Engineer: The target is a bacterial BolA family transcriptional regulator: MAMTIEEIEQFIITAVPDAKIEVTDMGGDGEHYSAVVTAASFKGLSRLAQHRLVYDAFGGRMGEELHALKLTTRIAE

The starting antibody Fv, numbered sequentially along each chain, is: VH: EVQLQESGPSLVKPSQTLSLTCSVTGDSITNSRLSWIRKFPGNKLEYMGYIARSGKTFYHPSLKSRISITRDTSKNQHYLQLSSVTTEDTATYYCANRNFDYWGEGTLVTVSA VL: DIVLTQSPATLSVTPGDSVSLSCRASQSVDFFLHWYQQKSHESPRLLIKYAETLESGIPSRFSGSGSGTDFTLSINSVETEDFGMYFCQQILENPSTFGGGTKLEIK

This is the structural model for those sequences.
């Protein structure tokens, strides 16, 4: 089962509770998503560490329920 | 266990339409996307496109005017059609599942007059 | 399209050597990179998914590392069955793209 936008948002917010999240289904196919994640808890983390924090939210579901997620992270003020 | 197998003609004349079938066993094709990939002489791999679980398709931009990927869920089969072929379409054609952990055996298609 | 550049094109080794194969992307693909082995007359075999996750059934002498634009496939103590072609693939953006391959051959 491919994840819905709502499911993707829920996994991210569980891992980054202070996040503001915007998810787009690129091309409308349920296979390739884009997410913009803004959180204060990203302060002091490298871009790689910010991305790892978000991707780790999906655990073993990457490759199962979620095929691809293009990620943009931003530090909240 | 999931198995994929490509079938179709091994020789196609220029300007004709290449038509291939990917038969899937051990899983329903409505559960996952299926991709078509080809390998040219010289070991270059090209991702041709896919049909998603939703039934929506993506086609490589260079092929978009000539390619069609469809499916028949009652037969658990996917189909590739490539129109107006030239000798540059000579390749081994593969189908692969969503996770790319299962690939068909591949079928060599030669385009020759 | 995202271009993947693999190096070296050919790598000649003796069984027992440890090797590293490089894949570089023209723009970041984060962790959305797969590695494959393909022997003569066989289909590609998935080795490593999402940059570093070993596919079930693949020997532990294979490992992957890297993120963003620079990725490495490592083979610790090459065995005779390891000779063949190796490809990387990015799956982040359509069209998905493959590298040109590295041929691993016996010295």
């Amino acid at each position: 089962m491919a994840m819905t936008i709502e499911e993707i948002e829920q996994f991210i917010i569980t891992a980054v509770p202070d996040a503001k999240i915007e998810v787009t289904d690129m091309g409308g196919d349920g296979e390739h998503y884009s997410a913009v994640v803004t959180a204060a808890s990203f302060k002091g983390l490298s871009r790689l560490a910010q991305h790892r924090l978000v991707y780790d939210a999906f655990g073993g579901r990457m490759g199962e329920e979620l095929h691809a997620l293009k990620l943009t992270t931003r530090i909240a003020e | 266990e999931v198995q994929l197998q490509e079938s179709g003609p091994s020789l196609v004349k220029p300007s004709q339409t290449l038509s291939l079938t990917c038969s899937v066993t051990g899983d329903s094709i409505t559960n996952s996307r299926l991709s078509w990939i080809r390998k040219f002489p010289g070991n270059k791999l090209e991702y041709m496109g896919y049909i998603a679980r939703s039934g929506k398709t993506f086609y490589h931009p260079s092929l978009k005017s000539r390619i069609s990927i469809t499916r028949d869920t009652s037969k658990n089969q996917h189909y590739l059609q490539l129109s107006s072929v030239t000798t540059e379409d000579t390749a081994t054609y593969y189908c692969a599942n969503r996770n790319f952990d299962y690939w068909g055996e591949g079928t060599l298609v030669t385009v020759s007059a | 399209d995202i271009v993947l550049t693999q190096s070296p094109a050919t790598l000649s080794v003796t069984p027992g050597d440890s090797v590293s194969l490089s894949c570089r992307a023209s723009q970041s693909v984060d962790f959305f990179l797969h590695w494959y082995q393909q022997k003569s007359h066989e289909s590609p075999r998935l080795l490593i998914k999402y940059a570093e996750t070993l596919e079930s059934g693949i020997p532990s002498r294979f490992s992957g590392s890297g993120s963003g634009t620079d990725f490495t496939l490592s083979i610790n103590s090459v065995e005779t069955e390891d000779f063949g072609m190796y490809f990387c693939q990015q799956i982040l953006e359509n069209p998905s793209t493959f590298g040109g391959g590295t041929k691993l051959e016996i010295k």

Analyst: Every structure and binding effect here is computed, not measured.

Engineer: My colleague thinks VH Y50F binds more poorly than the starting design. Do the predictions agree?

Analyst: No, predicted binding is comparable. In CDR-H2, the tyrosine hydrogen-bonds to target D29 and H32. Phenylalanine still lies against both but loses those bonds, and VH R33 loses its salt bridge to target E31. The hydroxyl seems to add little here. We keep the starting design.

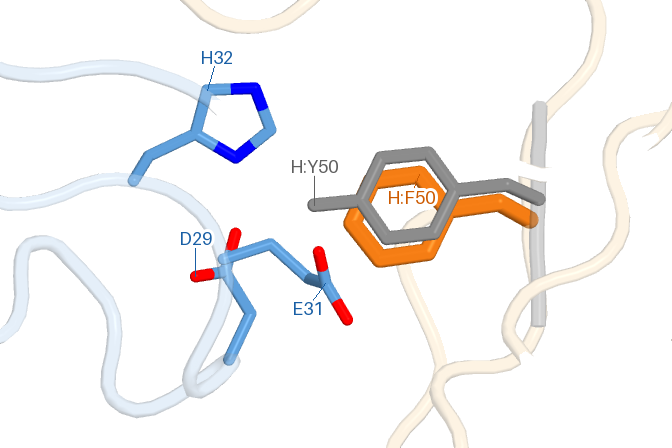
VH Y50F near target D29, E31 and H32, with the old side chain gray, the new one orange and target residues blue. Only one of the repeated predictions is pictured each time, with dashes for its possible hydrogen bonds; a bond that most other predictions lack is treated as absent in the text.

Engineer: Assume VL D30F+Y50A is introduced. Is binding predicted to drop?

Analyst: No, it's predicted to rise, and this becomes the working design. In CDR-L1, aspartate hydrogen-bonds to target H51 and Y55, whereas phenylalanine rests against both and reaches K70 and L71, probably burying more surface. In CDR-L2, alanine keeps the contact with target M62 but gives up tyrosine's hydrogen bonds to the G63 and H67 backbone. VH R98 gains contacts, including a hydrogen bond to the target E65 backbone. This comparison can't divide the credit between the mutations.

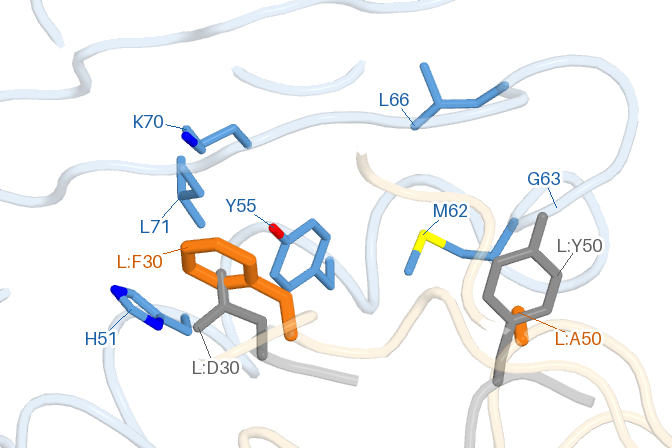
VL D30F+Y50A with target H51, Y55, M62, G63, K70 and L71.

Engineer: VL F31I+E52S: good idea or bad idea for binding?

Analyst: Bad idea; predicted binding drops. Isoleucine in CDR-L1 still touches target Y55 and M62 but loses the ring's contact with R52. Serine in CDR-L2 loses glutamate's salt bridge to that same arginine. Releasing target R52 may be the cost, though either mutation could be responsible.

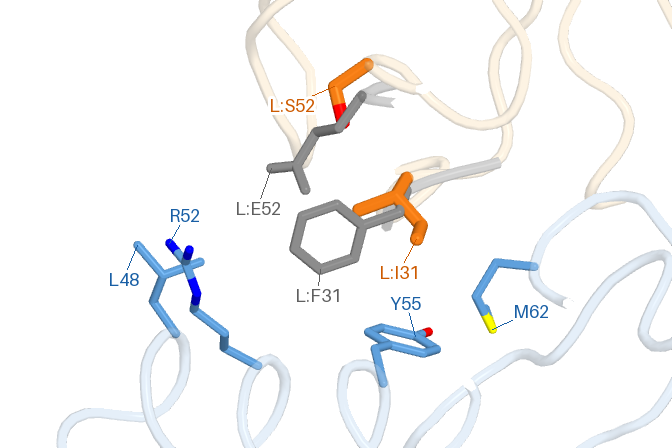
VL F31I+E52S with target L48, R52, Y55 and M62.

Engineer: Does VL F30L+E52D weaken the interaction?

Analyst: Yes, the predicted interaction is far weaker. No reliable bound arrangement emerges, so I can't describe new contacts. Leucine removes the ring lying against target H51, Y55, K70 and L71, while aspartate keeps the charge facing R52 but shortens its reach. Either could matter.

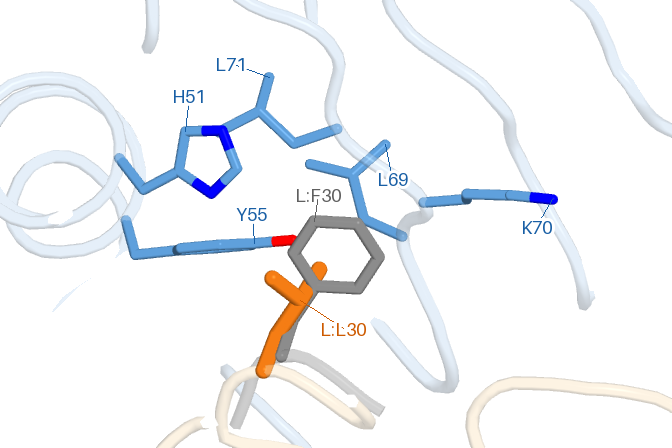
VL F30L with target H51, Y55, L69, K70 and L71.

Engineer: Is binding impaired by VL L92I?

Analyst: Not at all; it's predicted to be greatly enhanced. Leucine at this CDR-L3 position touches only target K70, while isoleucine also meets A68 and L69. Branching closer to the backbone seems to fit this strand better, with no change in side-chain size. L92I joins the working design.

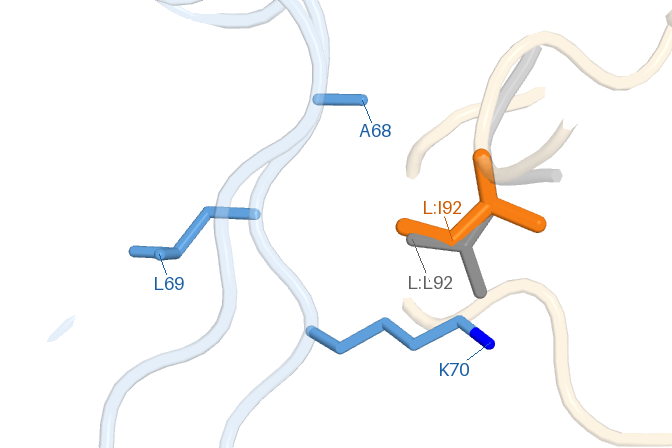
VL L92I with target A68, L69 and K70.

Engineer: Is my colleague right that VL I91Y binds more poorly than the working design?

Analyst: No, the two are comparable in the predictions. Tyrosine keeps this CDR-L3 residue's contact with target H67 and its backbone hydrogen bond to H32, and also touches G63. There seems to be room for a ring but no reward for it, so isoleucine stays.

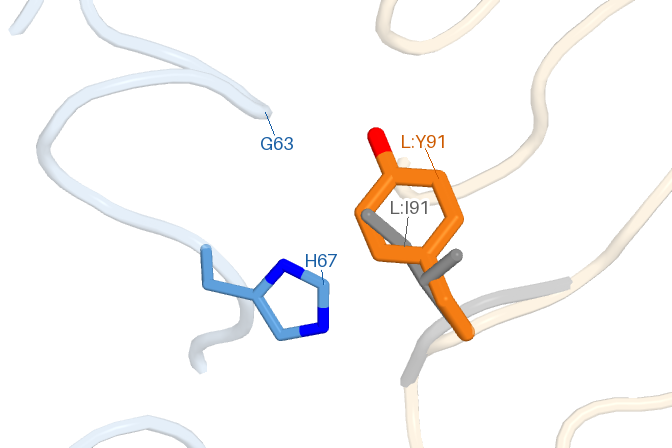
VL I91Y with target G63 and H67.

Engineer: Suppose we introduce VH A52V. Does predicted binding fall?

Analyst: No, it rises, and valine is carried forward. Alanine in CDR-H2 has no lasting target contact, and valine only grazes D29 and E31. VH R33 regains its salt bridge to target E31, while VL I91 loses its backbone bond to H32. Valine may help by settling its neighbors, since its own contacts explain little.

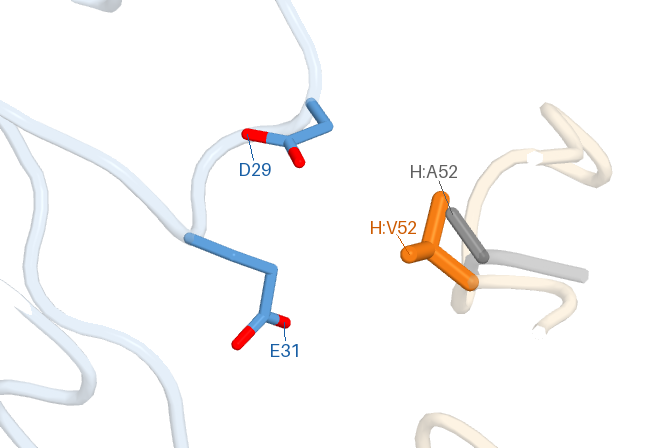
VH A52V with target D29 and E31.

Engineer: Is VL F32L a good or a bad idea?

Analyst: A bad one, with a large predicted drop. This CDR-L1 phenylalanine sits among target Y55, M62, H67, A68 and L69. Leucine loses Y55 and H67, and VL I92 slips away from L69. A broad, flat ring apparently spans this patch in a way leucine can't.

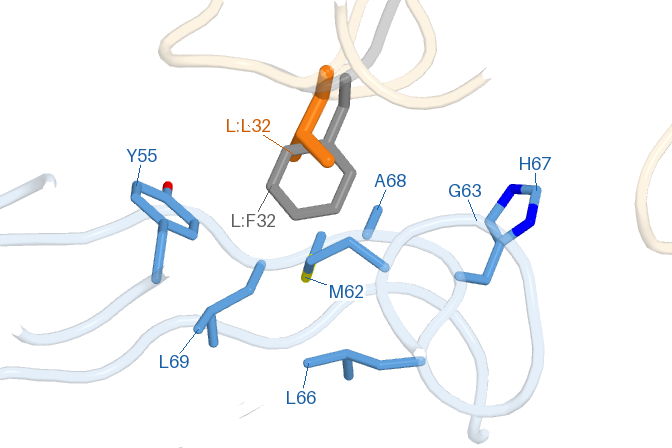
VL F32L with target Y55, M62, H67, A68 and L69.

Engineer: Does VL I91A loosen the interaction with the target?

Analyst: Yes, it's predicted to weaken sharply, and the complex can't be modelled with confidence. Isoleucine leans on target H67, and a methyl group is probably too short to do that. Since tyrosine is tolerated, the position seems to need bulk more than a particular shape.

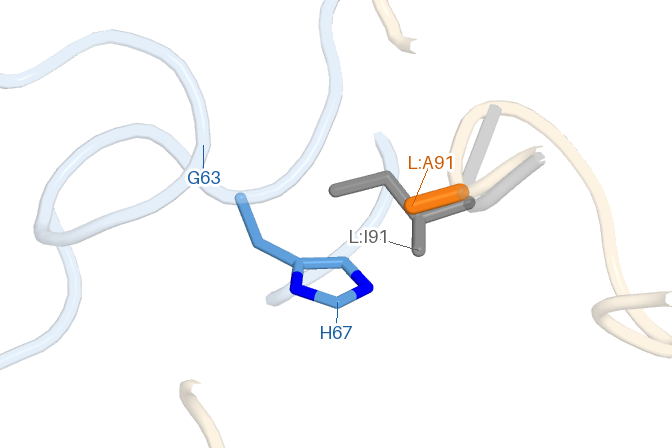
VL I91A, laid onto the earlier design's pose, with target G63 and H67.

Engineer: Does VL F30I impair binding?

Analyst: Yes, severely, according to the prediction. Isoleucine keeps target Y55 but loses H51, K70 and L71. VL F31 and E52 also let go of target R52, and VL I92 loses L69. That suggests the ring helps seat the surrounding light-chain loops.

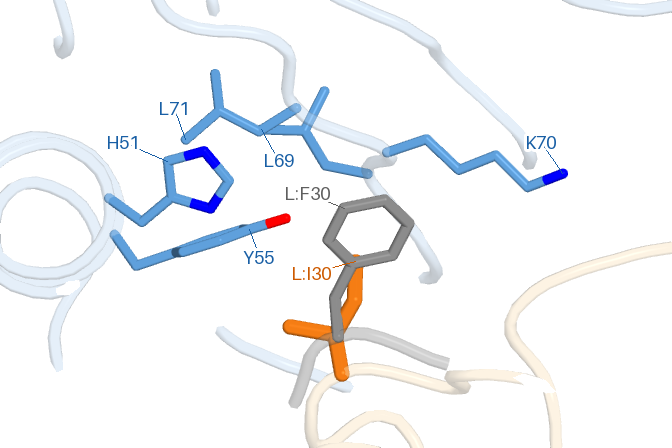
VL F30I with target H51, Y55, L69, K70 and L71.

Engineer: My colleague expects VL A50Y to bind more poorly than the working design. Is that so?

Analyst: Yes, the prediction sides with your colleague. The restored tyrosine adds contact with target G63 and a hydrogen bond to the H67 backbone. However, in CDR-H3, VH R98 loses target A2 and its bond to the E65 backbone, and VH N99 loses E64. Despite some new CDR-H2 contacts, alanine is favored, perhaps because it lets CDR-H3 approach that target loop.

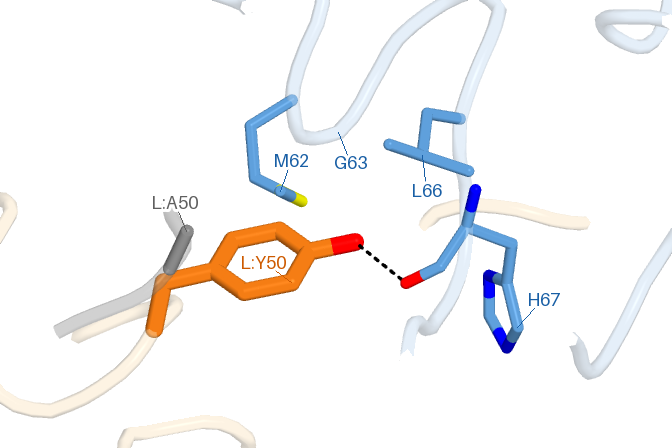
VL A50Y with target M62, G63, L66 and H67.

Engineer: Assume we make VL E55P+I91L. Is a drop in binding predicted?

Analyst: No, it's predicted to stay level. Proline in CDR-L2 removes a negative charge near target E64 and makes no stable contact itself. Leucine keeps the contact with target H67 and recovers the backbone bond to H32. Easing repulsion sounds useful, but the pair brings no net gain and isn't kept.

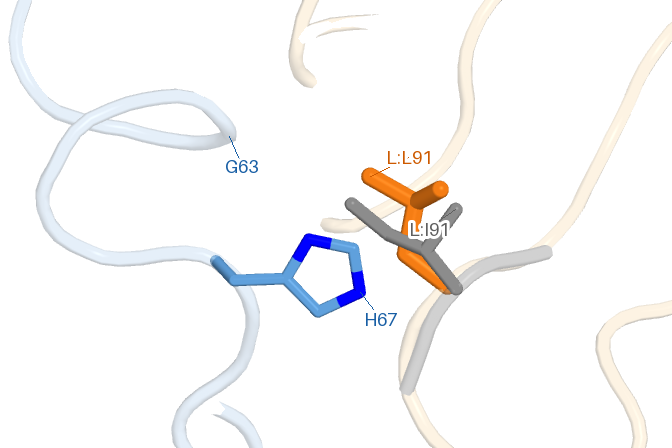
VL I91L with target G63 and H67.

Engineer: VH V52A+VL K49L: good or bad for binding?

Analyst: Bad; predicted binding falls steeply, with no dependable model of the complex. V52A undoes an earlier gain. VL K49, a framework residue, lies against target E64 and forms a salt bridge that leucine cannot make. That loss plausibly adds to the damage, but its share isn't isolated.

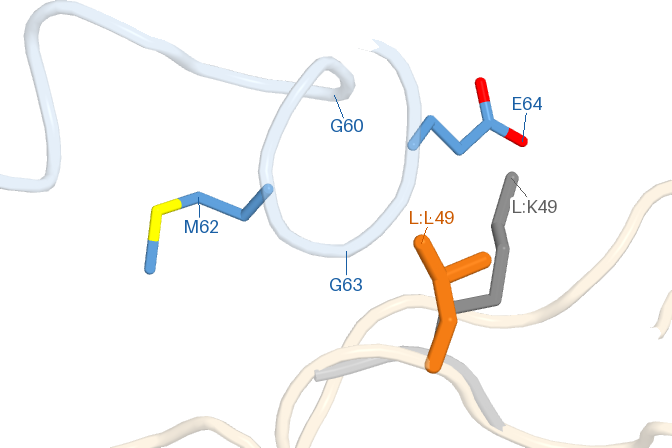
VL K49L, laid onto the earlier design's pose, with target G60, M62, G63 and E64.

Engineer: Does VH R33H+VL E52T weaken the interaction?

Analyst: Yes, the computed interaction is much weaker. Arginine in CDR-H1 forms a salt bridge with target E31 and a hydrogen bond to H67. Histidine, shorter and mostly neutral, hydrogen-bonds to E31 but loses the bridge and H67. Threonine drops the salt bridge to target R52, and VL F30 loses K70. With charge pairs broken on both chains, I can't blame one mutation.

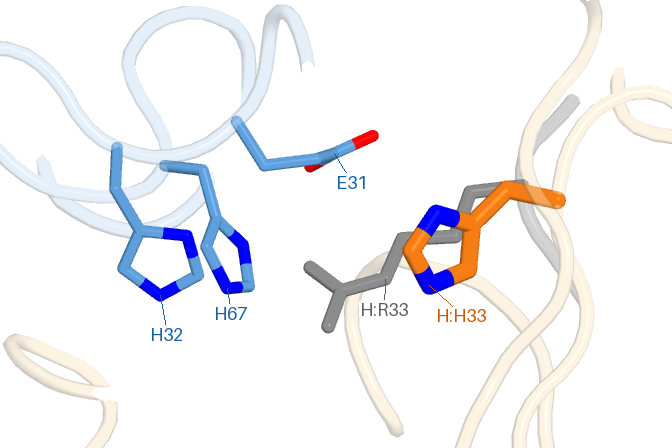
VH R33H with target E31, H32 and H67.

Engineer: Is binding impaired by VH Y50H+VL F30V?

Analyst: Yes, it's predicted to be badly impaired, and the binder's placement is too uncertain to read contacts from. Histidine replaces the tyrosine bonded to target D29, and valine replaces the ring that reaches H51, Y55, K70 and L71. Given F30I, I suspect the valine, though histidine may contribute.

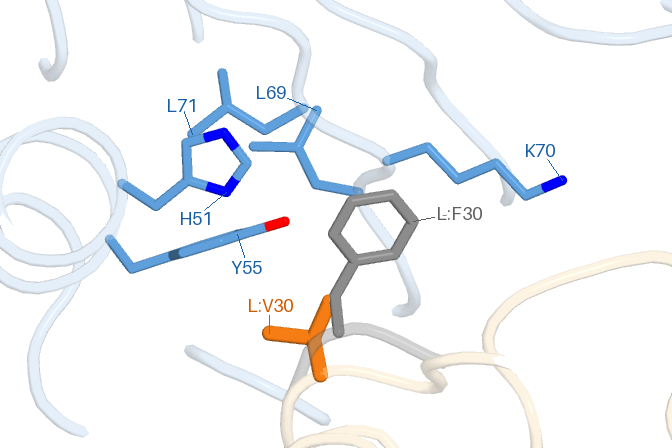
VL F30V with target H51, Y55, L69, K70 and L71.

Engineer: Is it true, as my colleague thinks, that VL F30L alone binds more poorly than the working design?

Analyst: Yes, far more poorly in the prediction. Leucine retains target Y55 and K70 but misses H51 and L71. As with isoleucine, being hydrophobic seems insufficient without the ring's reach. This could also account for the F30L+E52D result, leaving the aspartate's effect unknown.

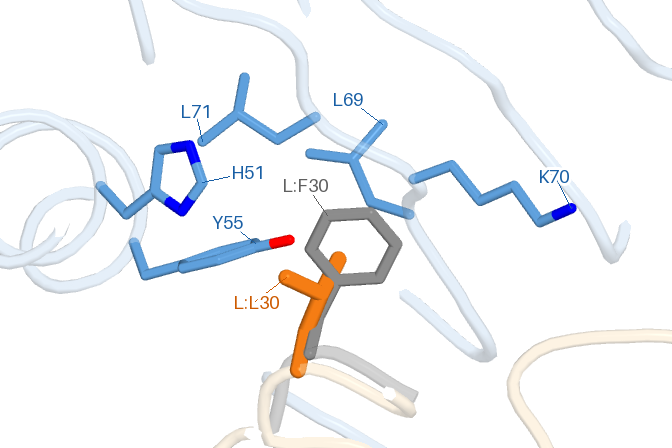
VL F30L with target H51, Y55, L69, K70 and L71.

Engineer: Which design comes out best overall?

Analyst: The one carrying VH A52V and VL D30F+Y50A+L92I. It has a confidently modelled interface and is predicted to bind far better than the start.

Its sequence is: VH: EVQLQESGPSLVKPSQTLSLTCSVTGDSITNSRLSWIRKFPGNKLEYMGYIVRSGKTFYHPSLKSRISITRDTSKNQHYLQLSSVTTEDTATYYCANRNFDYWGEGTLVTVSA VL: DIVLTQSPATLSVTPGDSVSLSCRASQSVFFFLHWYQQKSHESPRLLIKAAETLESGIPSRFSGSGSGTDFTLSINSVETEDFGMYFCQQIIENPSTFGGGTKLEIK

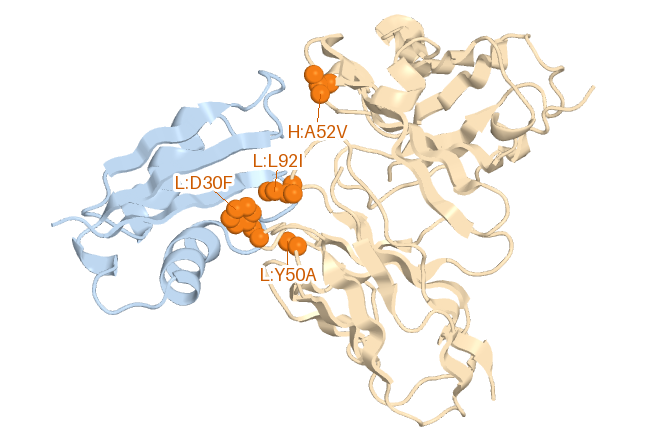
The whole final complex, with the target pale blue, the binder pale orange and side chains that differ from the start as orange spheres.

Engineer: What does this target want from a binder?

Analyst: The predictions favor aromatic rings at VL 30 and 32, flanking target Y55 and reaching H51 and L71 from one position, M62 and H67 from the other. They favor isoleucine at VL 92 against the A68 to K70 strand, a bulky residue at VL 91 against H67, and alanine over tyrosine at VL 50. Valine is preferred to alanine at VH 52, while VH 50 accepts tyrosine or phenylalanine in the starting design.

Around that core, the favored design pairs VH R33 and R98 with target E31, VL K49 with E64, VL E52 with R52, and VL E93 with K70, and rests VL F31 on R52 and Y55. Support for those positions is less direct, because they change only alongside other mutations or not at all. The predictions argue against aliphatic replacements for the VL 30 and 32 rings, against shrinking VL 91 to alanine and, more tentatively, against breaking the charge pairs.